Substitutions in a minibinder against a bacterial cold shock domain

A phenylalanine lies exposed on the strands of the target, a bacterial cold shock domain-containing protein, among other aromatic rings and a scattering of charged side chains. Domains of this family typically use such a surface to hold single-stranded nucleic acids. The binder is a 94-residue miniprotein. All structures here are computed, and every gain or loss in binding is a prediction, with nothing measured.

Target sequence: MRLKGKVKWFDSKKGYGFITREDGQGDVFVHWSEVKSEGFKTLVQGEEVEFSLKEDPKGVKAVEVERLAPPASPRPRQQQRPQARSGRGAPRGRR

Starting binder sequence: QPRLTITLRSRDKEDIMTAGASFINLIRGLLSEAEADKAARALMDFADDDDPNARYVVNLKNVSVDMRKPPGPPPTVTFTARGKGLSLTIRLAQ

A model of the two together, with the target as the first chain:
């Protein structure tokens, strides 16, 4: 059964974190090795993910974790800032 | 006062995190979101603590959570919650 959730927190140095389940059943542990990725096996806070649960005698964890989409709130950092900082620009070195 | 204890027969960090997260979820009806976050962060610190006798106690509004690496063999970890609201949670967990 596939569930959806949001990455609550992921510590890339420790290689694990938590996913908040969208079904309201709390948070579930995730280890980096369970992340299905063609590139980086890490997660970013706020990412929407899909995953399955694995029930062990030790507890429940997320497995086969898939990113659904990148975080949806990009700031337009690369908006190609057109002009100088204030519009006064007497550039020099023009030749 | 009611209590809930789970014993883990492993000191592996992934096992501690898995069992601890499940334990927090068992009592989540007694926790605010902020309190669940506090307990989760304490769990991460506890799992990463190499002290063979580490003990972390998190006192929350309606429950206290005690995470412990008891001394002596066998190497185990215990999670204990105490609080009056636990009577309902224990019944649901069974």
């Amino acid at each position: 059964m596939r569930l959806k959730g949001k990455v609550k927190w992921f510590d890339s140095k420790k290689g694990y974190g938590f996913i908040t389940r969208e079904d309201g059943q709390g948070d579930v542990f995730v280890h980096w090795s369970e992340v299905k990725s063609e590139g980086f096996k890490t997660l970013v806070q706020g990412e929407e993910v899909e995953f399955s649960l694995k029930e062990d005698p030790k507890g429940v964890k997320a497995v086969e974790v898939e990113r659904l989409a990148p975080p949806a709130s990009p700031r337009p950092r690369q908006q190609q800032r057109p002009q100088a900082r204030s519009g006064r620009g007497a550039p020099r070195g023009r030749r | 006062q009611p209590r809930l204890t789970i014993t883990l027969r492993s000191r592996d960090k992934e096992d501690i995190m898995t069992a601890g997260a499940s334990f927090i979820n068992l009592i989540r009806g007694l926790l605010s979101e902020a309190e669940a976050d506090k307990a989760a962060r304490a769990l991460m610190d506890f799992a990463d603590d190499d002290d063979p006798n580490a003990r972390y106690v998190v006192n929350l509004k309606n429950v206290s959570v005690d995470m412990r690496k008891p001394p002596g063999p066998p190497p185990t970890v215990t999670f204990t919650a105490r609080g009056k609201g636990l009577s309902l949670t224990i019944r649901l967990a069974q």

The phenylalanine is the target's Phe18, and its aromatic neighbours are Trp9, Tyr16 and Phe29. In the starting model, the binder's first helix crosses this patch and reaches the target's stretch from Lys58 to Lys61, while the second helix lies against the target's Lys8, Trp9, Lys14 and Phe18. Every substitution is made in the binder, and each variant is compared with its parent, the best design up to that point.

1. Ser22→Ala with Ala40→Gly scores far below the parent. In the parent, Ser22 on the first helix hydrogen-bonds to the backbone of target Val60, and Ala40 on the second rests against target Phe18. The variant has no reliably placed complex from which to read new contacts. Alanine lacks the hydroxyl for that bond, and glycine removes a methyl group while tending to loosen a helix, so either could be responsible. The parent stays.

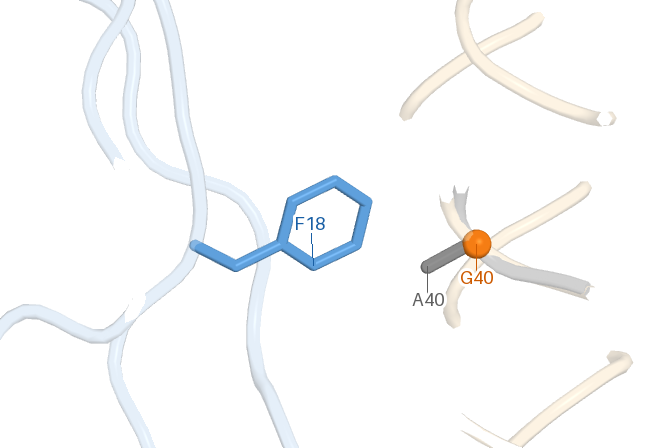
Ala40→Gly beside target Phe18, with the variant laid onto the parent's pose, the old side chain in gray, the new in orange and the target's residues in blue. These views use one predicted model apiece and draw its polar contacts as dashes; only those that persist from model to model count as bonds in the text.

2. Asp45→Asn is predicted to be harmless, with no advantage either. Neither the acid nor the amide at this second-helix position keeps a steady contact with the target, which probably explains why the charge can go unnoticed. Asp45 is retained.

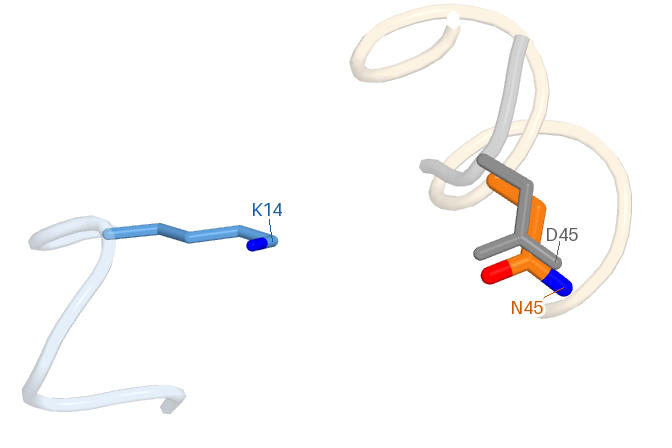
Asp45→Asn, shown with target Lys14.

3. Glu14→Gln together with Ser22→Glu underperforms badly in silico. The binder's Glu14, on the first helix, lies against target Phe29 and His31 and forms a salt bridge with target Lys61. Glutamine keeps its shape but loses its charge, while glutamate at position 22 puts a long, charged group where a small hydroxyl met the backbone of target Val60. The model cannot dock this variant with confidence, and the two effects cannot be separated. Both substitutions are dropped.

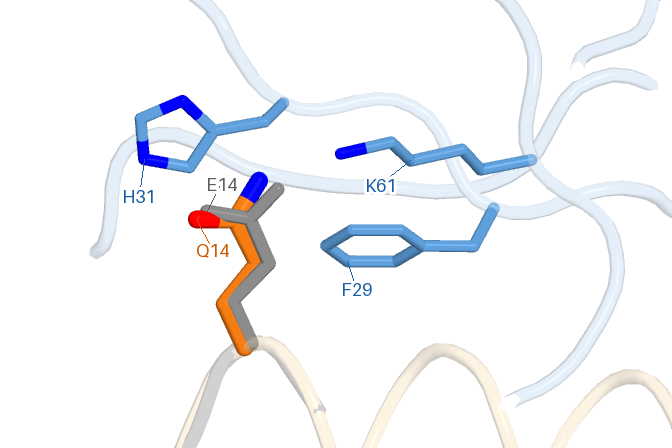
Glu14→Gln, laid onto the parent's pose, with target Phe29, His31 and Lys61.

4. Leu43→Asp is predicted to be very harmful. Leu43 extends from the second helix to touch target Phe18, and with aspartate there no dependable binding pose emerges. A carboxylate is costly to bury next to an aromatic face, and it may also disturb the packing of the binder's own helices. The leucine stays.

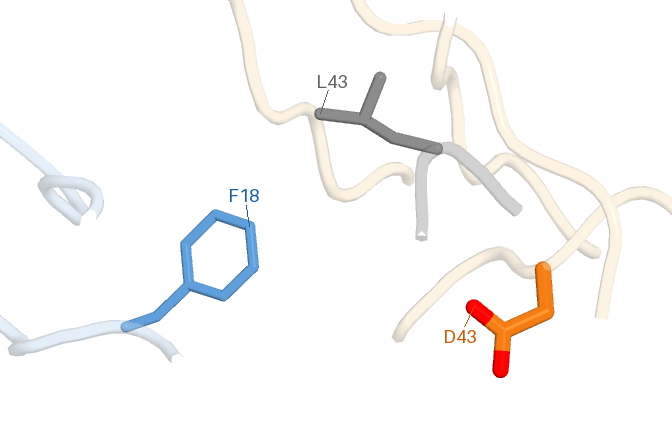
Leu43→Asp next to target Phe18, with the variant laid onto the parent's pose.

5. With Ala21→Phe and Arg41→Trp, the variant scores level with the parent. Ala21 on the first helix touches only target Phe18, whereas the new ring also reaches target Asp27 and Phe29. On the second helix, tryptophan settles against target Trp9, which Arg41 only grazed. Meanwhile the binder's Met17 loses its contact with target Phe18. The added bulk may simply trade one contact for another, and the pair is not carried forward.

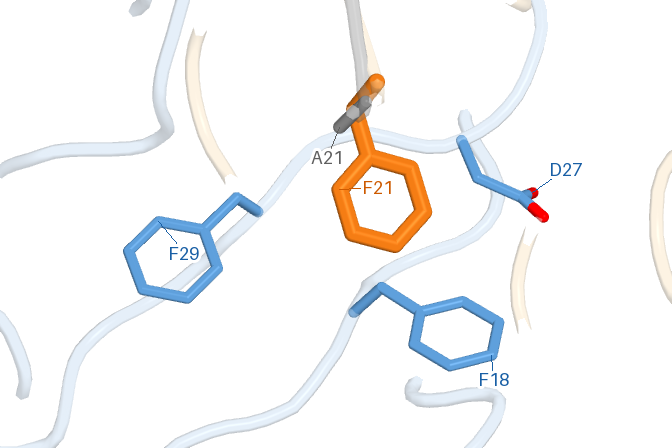
Ala21→Phe among target Phe18, Asp27 and Phe29.

6. Ala36→Arg scores far above the parent. The alanine, on the second helix, has no lasting contact with the target, and the arginine sits near target Lys8, a like charge that does not explain the gain. Other parts of the binder do pick up contacts: Asn25 hydrogen-bonds to the backbone of target Gln25, Asp37 hydrogen-bonds to target Trp9, and Met44 reaches target Asp11. The benefit may therefore come from a better seating of both helices, perhaps helped by the attraction of the nearby target Asp27. This variant becomes the parent.

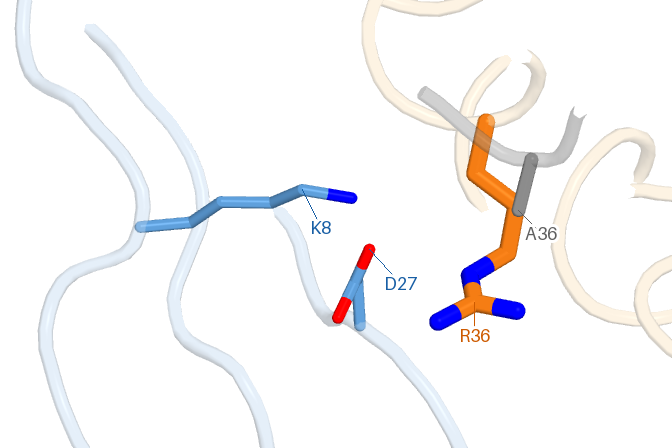
Ala36→Arg with target Lys8 and Asp27.

7. Met17→Leu combined with Ala34→Ser underperforms the new parent in silico. Met17, on the first helix, spans target Tyr16, Phe18 and Phe29, while leucine keeps Tyr16 and Phe29 but no longer reaches Phe18. Position 34 on the second helix makes no steady target contact as either residue. The visible change is thus at position 17, although this pair alone cannot assign the loss. Neither is adopted.

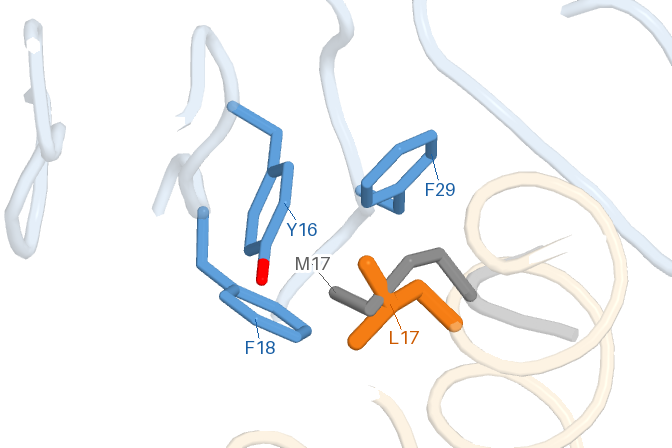
Met17→Leu against target Tyr16, Phe18 and Phe29.

8. Met17→Leu on its own also scores below the parent, so the serine is not needed for a loss. Leucine again gives up target Phe18. The binder's Met44 now touches that ring, but loses target Asp11 and Lys14. In this parent, the longer and more flexible methionine seems to fit the aromatic patch better than a branched side chain does, and it is kept.

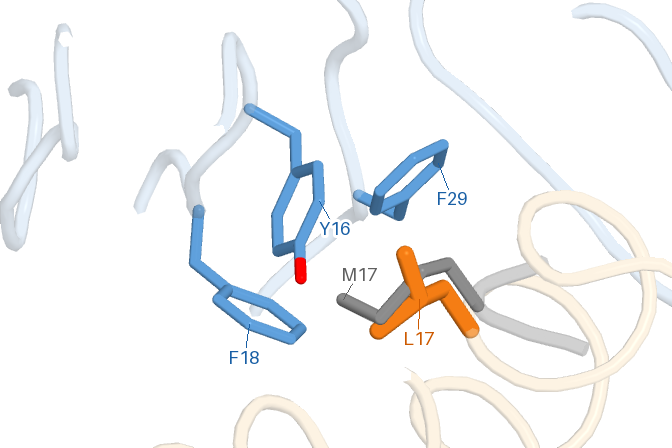
Met17→Leu as a single substitution, with target Tyr16, Phe18 and Phe29.

9. Gln1→Gly makes no appreciable difference to the prediction. The residue sits in a loop at the very start of the binder and has no stable contact with the target before or after. The parent is unchanged.

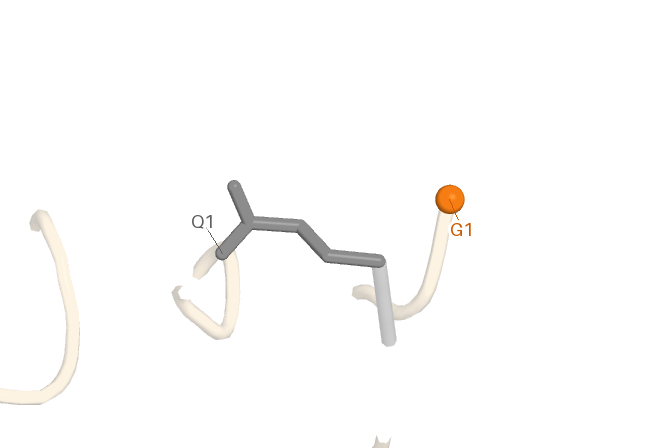
Gln1→Gly, with no target residue close enough to be drawn.

10. Ala40→Leu outperforms the parent in silico. Where alanine touches only target Phe18, leucine keeps that ring and extends to target Lys8 and Asp27. A larger nonpolar side chain plausibly fills spare room between the second helix and the target's strands, covering the ring and the carbon portions of its charged neighbours. The binder's Asp37 loses its hydrogen bond to target Trp9, a cost that appears affordable. Leu40 joins Arg36 in the new parent.

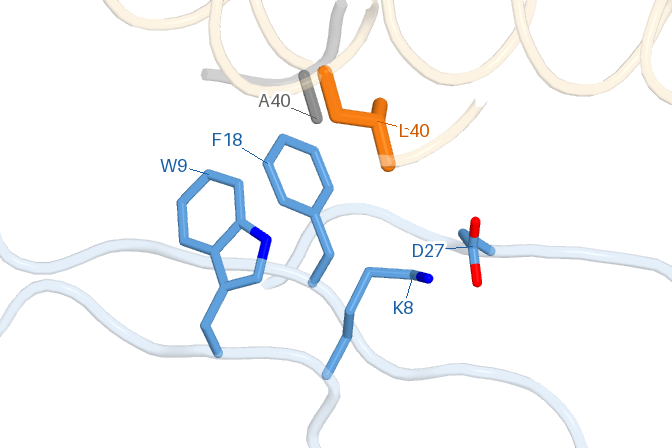
Ala40→Leu amid target Lys8, Trp9, Phe18 and Asp27.

11. Arg28→His is predicted to be harmful. In the parent, Arg28 on the first helix lies along target Gln25 and hydrogen-bonds to it. Histidine touches Gln25 and Gly26 of the same target loop without forming that bond, and the salt bridge between binder Asp37 and target Lys8 also disappears. The loop probably suits the reach of arginine better than a short, mostly neutral ring. Arg28 remains.

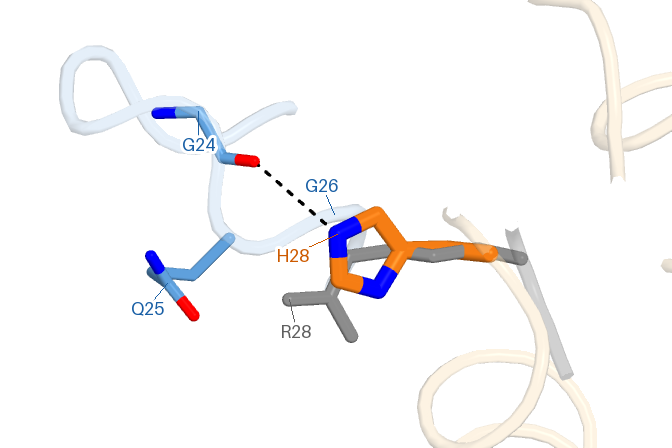
Arg28→His beside the target loop of Gly24, Gln25 and Gly26.

12. The Arg41→Lys variant scores about the same as its parent. Arginine by now rests on target Trp9, and lysine does likewise. Both offer a long carbon chain and a positive tip to the indole ring, so the guanidinium group seems to add nothing special. The substitution is not taken up.

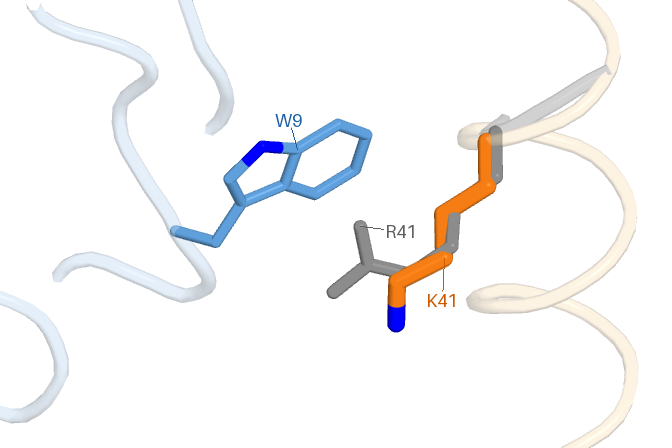
Arg41→Lys against target Trp9.

13. Glu14→Ser with Thr18→Phe falls far below the parent in silico. Serine loses the salt bridge to target Lys61 and only brushes target Phe29 and His31. The binder's Thr18, one helical turn along, fits against target Gly59 and Val60; phenylalanine there spreads to target Phe29, Asp56, Lys58 and Lys61 as well. Binder Ser22 gains a contact with target Gly59, and Met44 loses target Lys14. The wider footprint does not rescue the variant, which may suffer from the missing charge, from crowding by the ring, or from both. The parent stands.

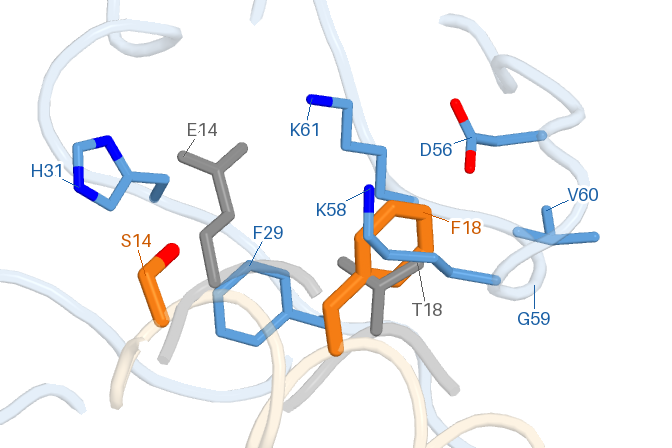
Thr18→Phe and Glu14→Ser with target Phe29, His31, Asp56, Lys58, Gly59, Val60 and Lys61.

14. Met17→Leu paired with Ala93→Leu scores above the parent. As before, Leu17 holds target Tyr16 and Phe29 and releases Phe18, which the binder's Met44 picks up. Binder Asp37 also moves near the like charge of target Asp27. Position 93, on the third helix, has no steady target contact in either form, and the contacts do not explain the improvement. Leu93 might act through the binder's fold, or Leu40, absent from variants 7 and 8, might cover Phe18 well enough to make Leu17 acceptable. Neither substitution can be credited alone, and both pass into the new parent.

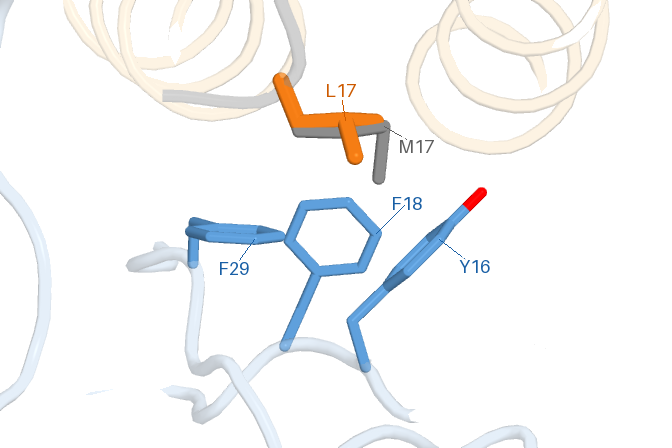
Met17→Leu in the variant that also carries Ala93→Leu, with target Tyr16, Phe18 and Phe29.

15. Thr18→Asn underperforms this parent in silico. Threonine lies against target Gly59 and Val60, whereas asparagine leaves them for target Phe29 and Lys61. The compact, partly nonpolar threonine probably fits this close approach to the target's strand better than a polar amide. Thr18 is kept.

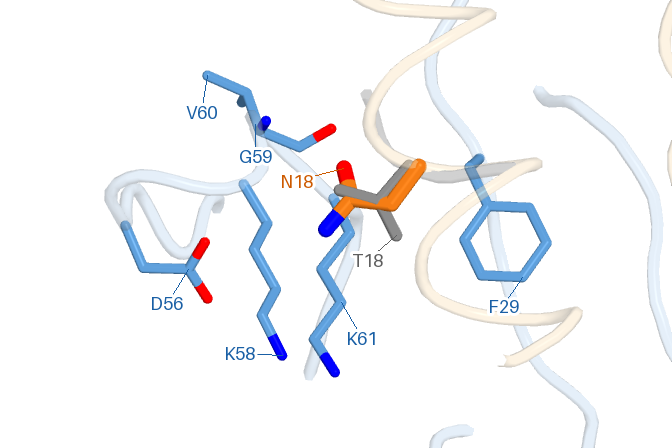
Thr18→Asn with target Phe29, Asp56, Lys58, Gly59, Val60 and Lys61.

16. For Leu17→Val, the prediction is a harmful change. Leucine touches target Tyr16 and Phe29, while valine touches Phe18 and Phe29 and loses Tyr16. Regaining Phe18 is evidently not enough. Valine may be too short to span the patch, and its branching near the backbone is less favorable in a helix. Leu17 stays.

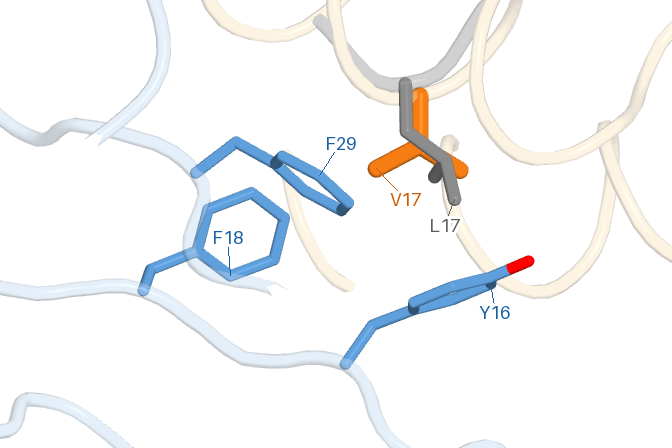
Leu17→Val with target Tyr16, Phe18 and Phe29.

The best design overall is variant 14, which carries Met17→Leu, Ala36→Arg, Ala40→Leu and Ala93→Leu. It scores far above the starting binder, and its interface is predicted with confidence. In this model the binder's Arg36 forms a salt bridge with target Asp27 while still lying near Lys8, which may help account for its earlier benefit.

Final binder sequence: QPRLTITLRSRDKEDILTAGASFINLIRGLLSEAERDKALRALMDFADDDDPNARYVVNLKNVSVDMRKPPGPPPTVTFTARGKGLSLTIRLLQ

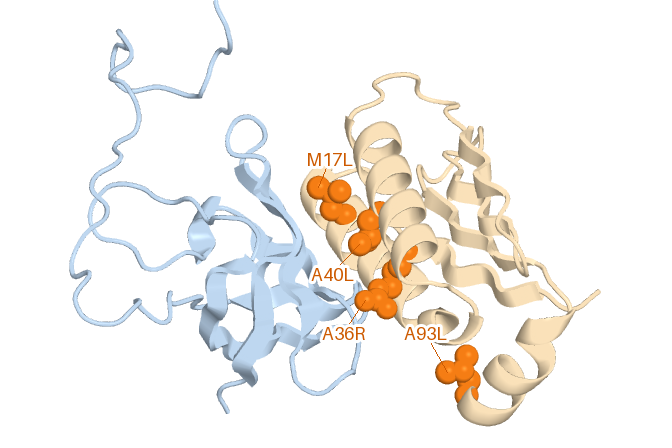
The whole final complex, with the target in pale blue, the binder in pale orange and the side chains that differ from the start as orange spheres.

The predictions favor a binder that covers the target's Trp9, Tyr16, Phe18 and Phe29 with nonpolar side chains. Leucine is preferred to alanine at binder position 40, supported by Ala21 and Met44. Position 17 wants enough length to reach target Tyr16, with methionine or leucine favored depending on the rest of the binder. Position 41 can meet target Trp9 with either arginine or lysine.

Around that centre, the favored design matches charges: binder Glu14 with target Lys61, Asp15 with Lys58, Asp37 with Lys8, Asp48 with Lys14, and Arg36 with Asp27. It keeps small side chains, Thr18 and Ser22, against target Gly59 and Val60, and long or hydrogen-bonding ones, Arg28 and Asn25, at the target's Gln25 loop.

The predictions argue against aspartate at binder position 43, valine at 17, asparagine at 18 and histidine at 28. Replacing Glu14 or Ser22 also looks risky, although each was changed only alongside another substitution. Extra aromatic bulk brings no predicted gain in the combinations tried, even when it touches more of the target.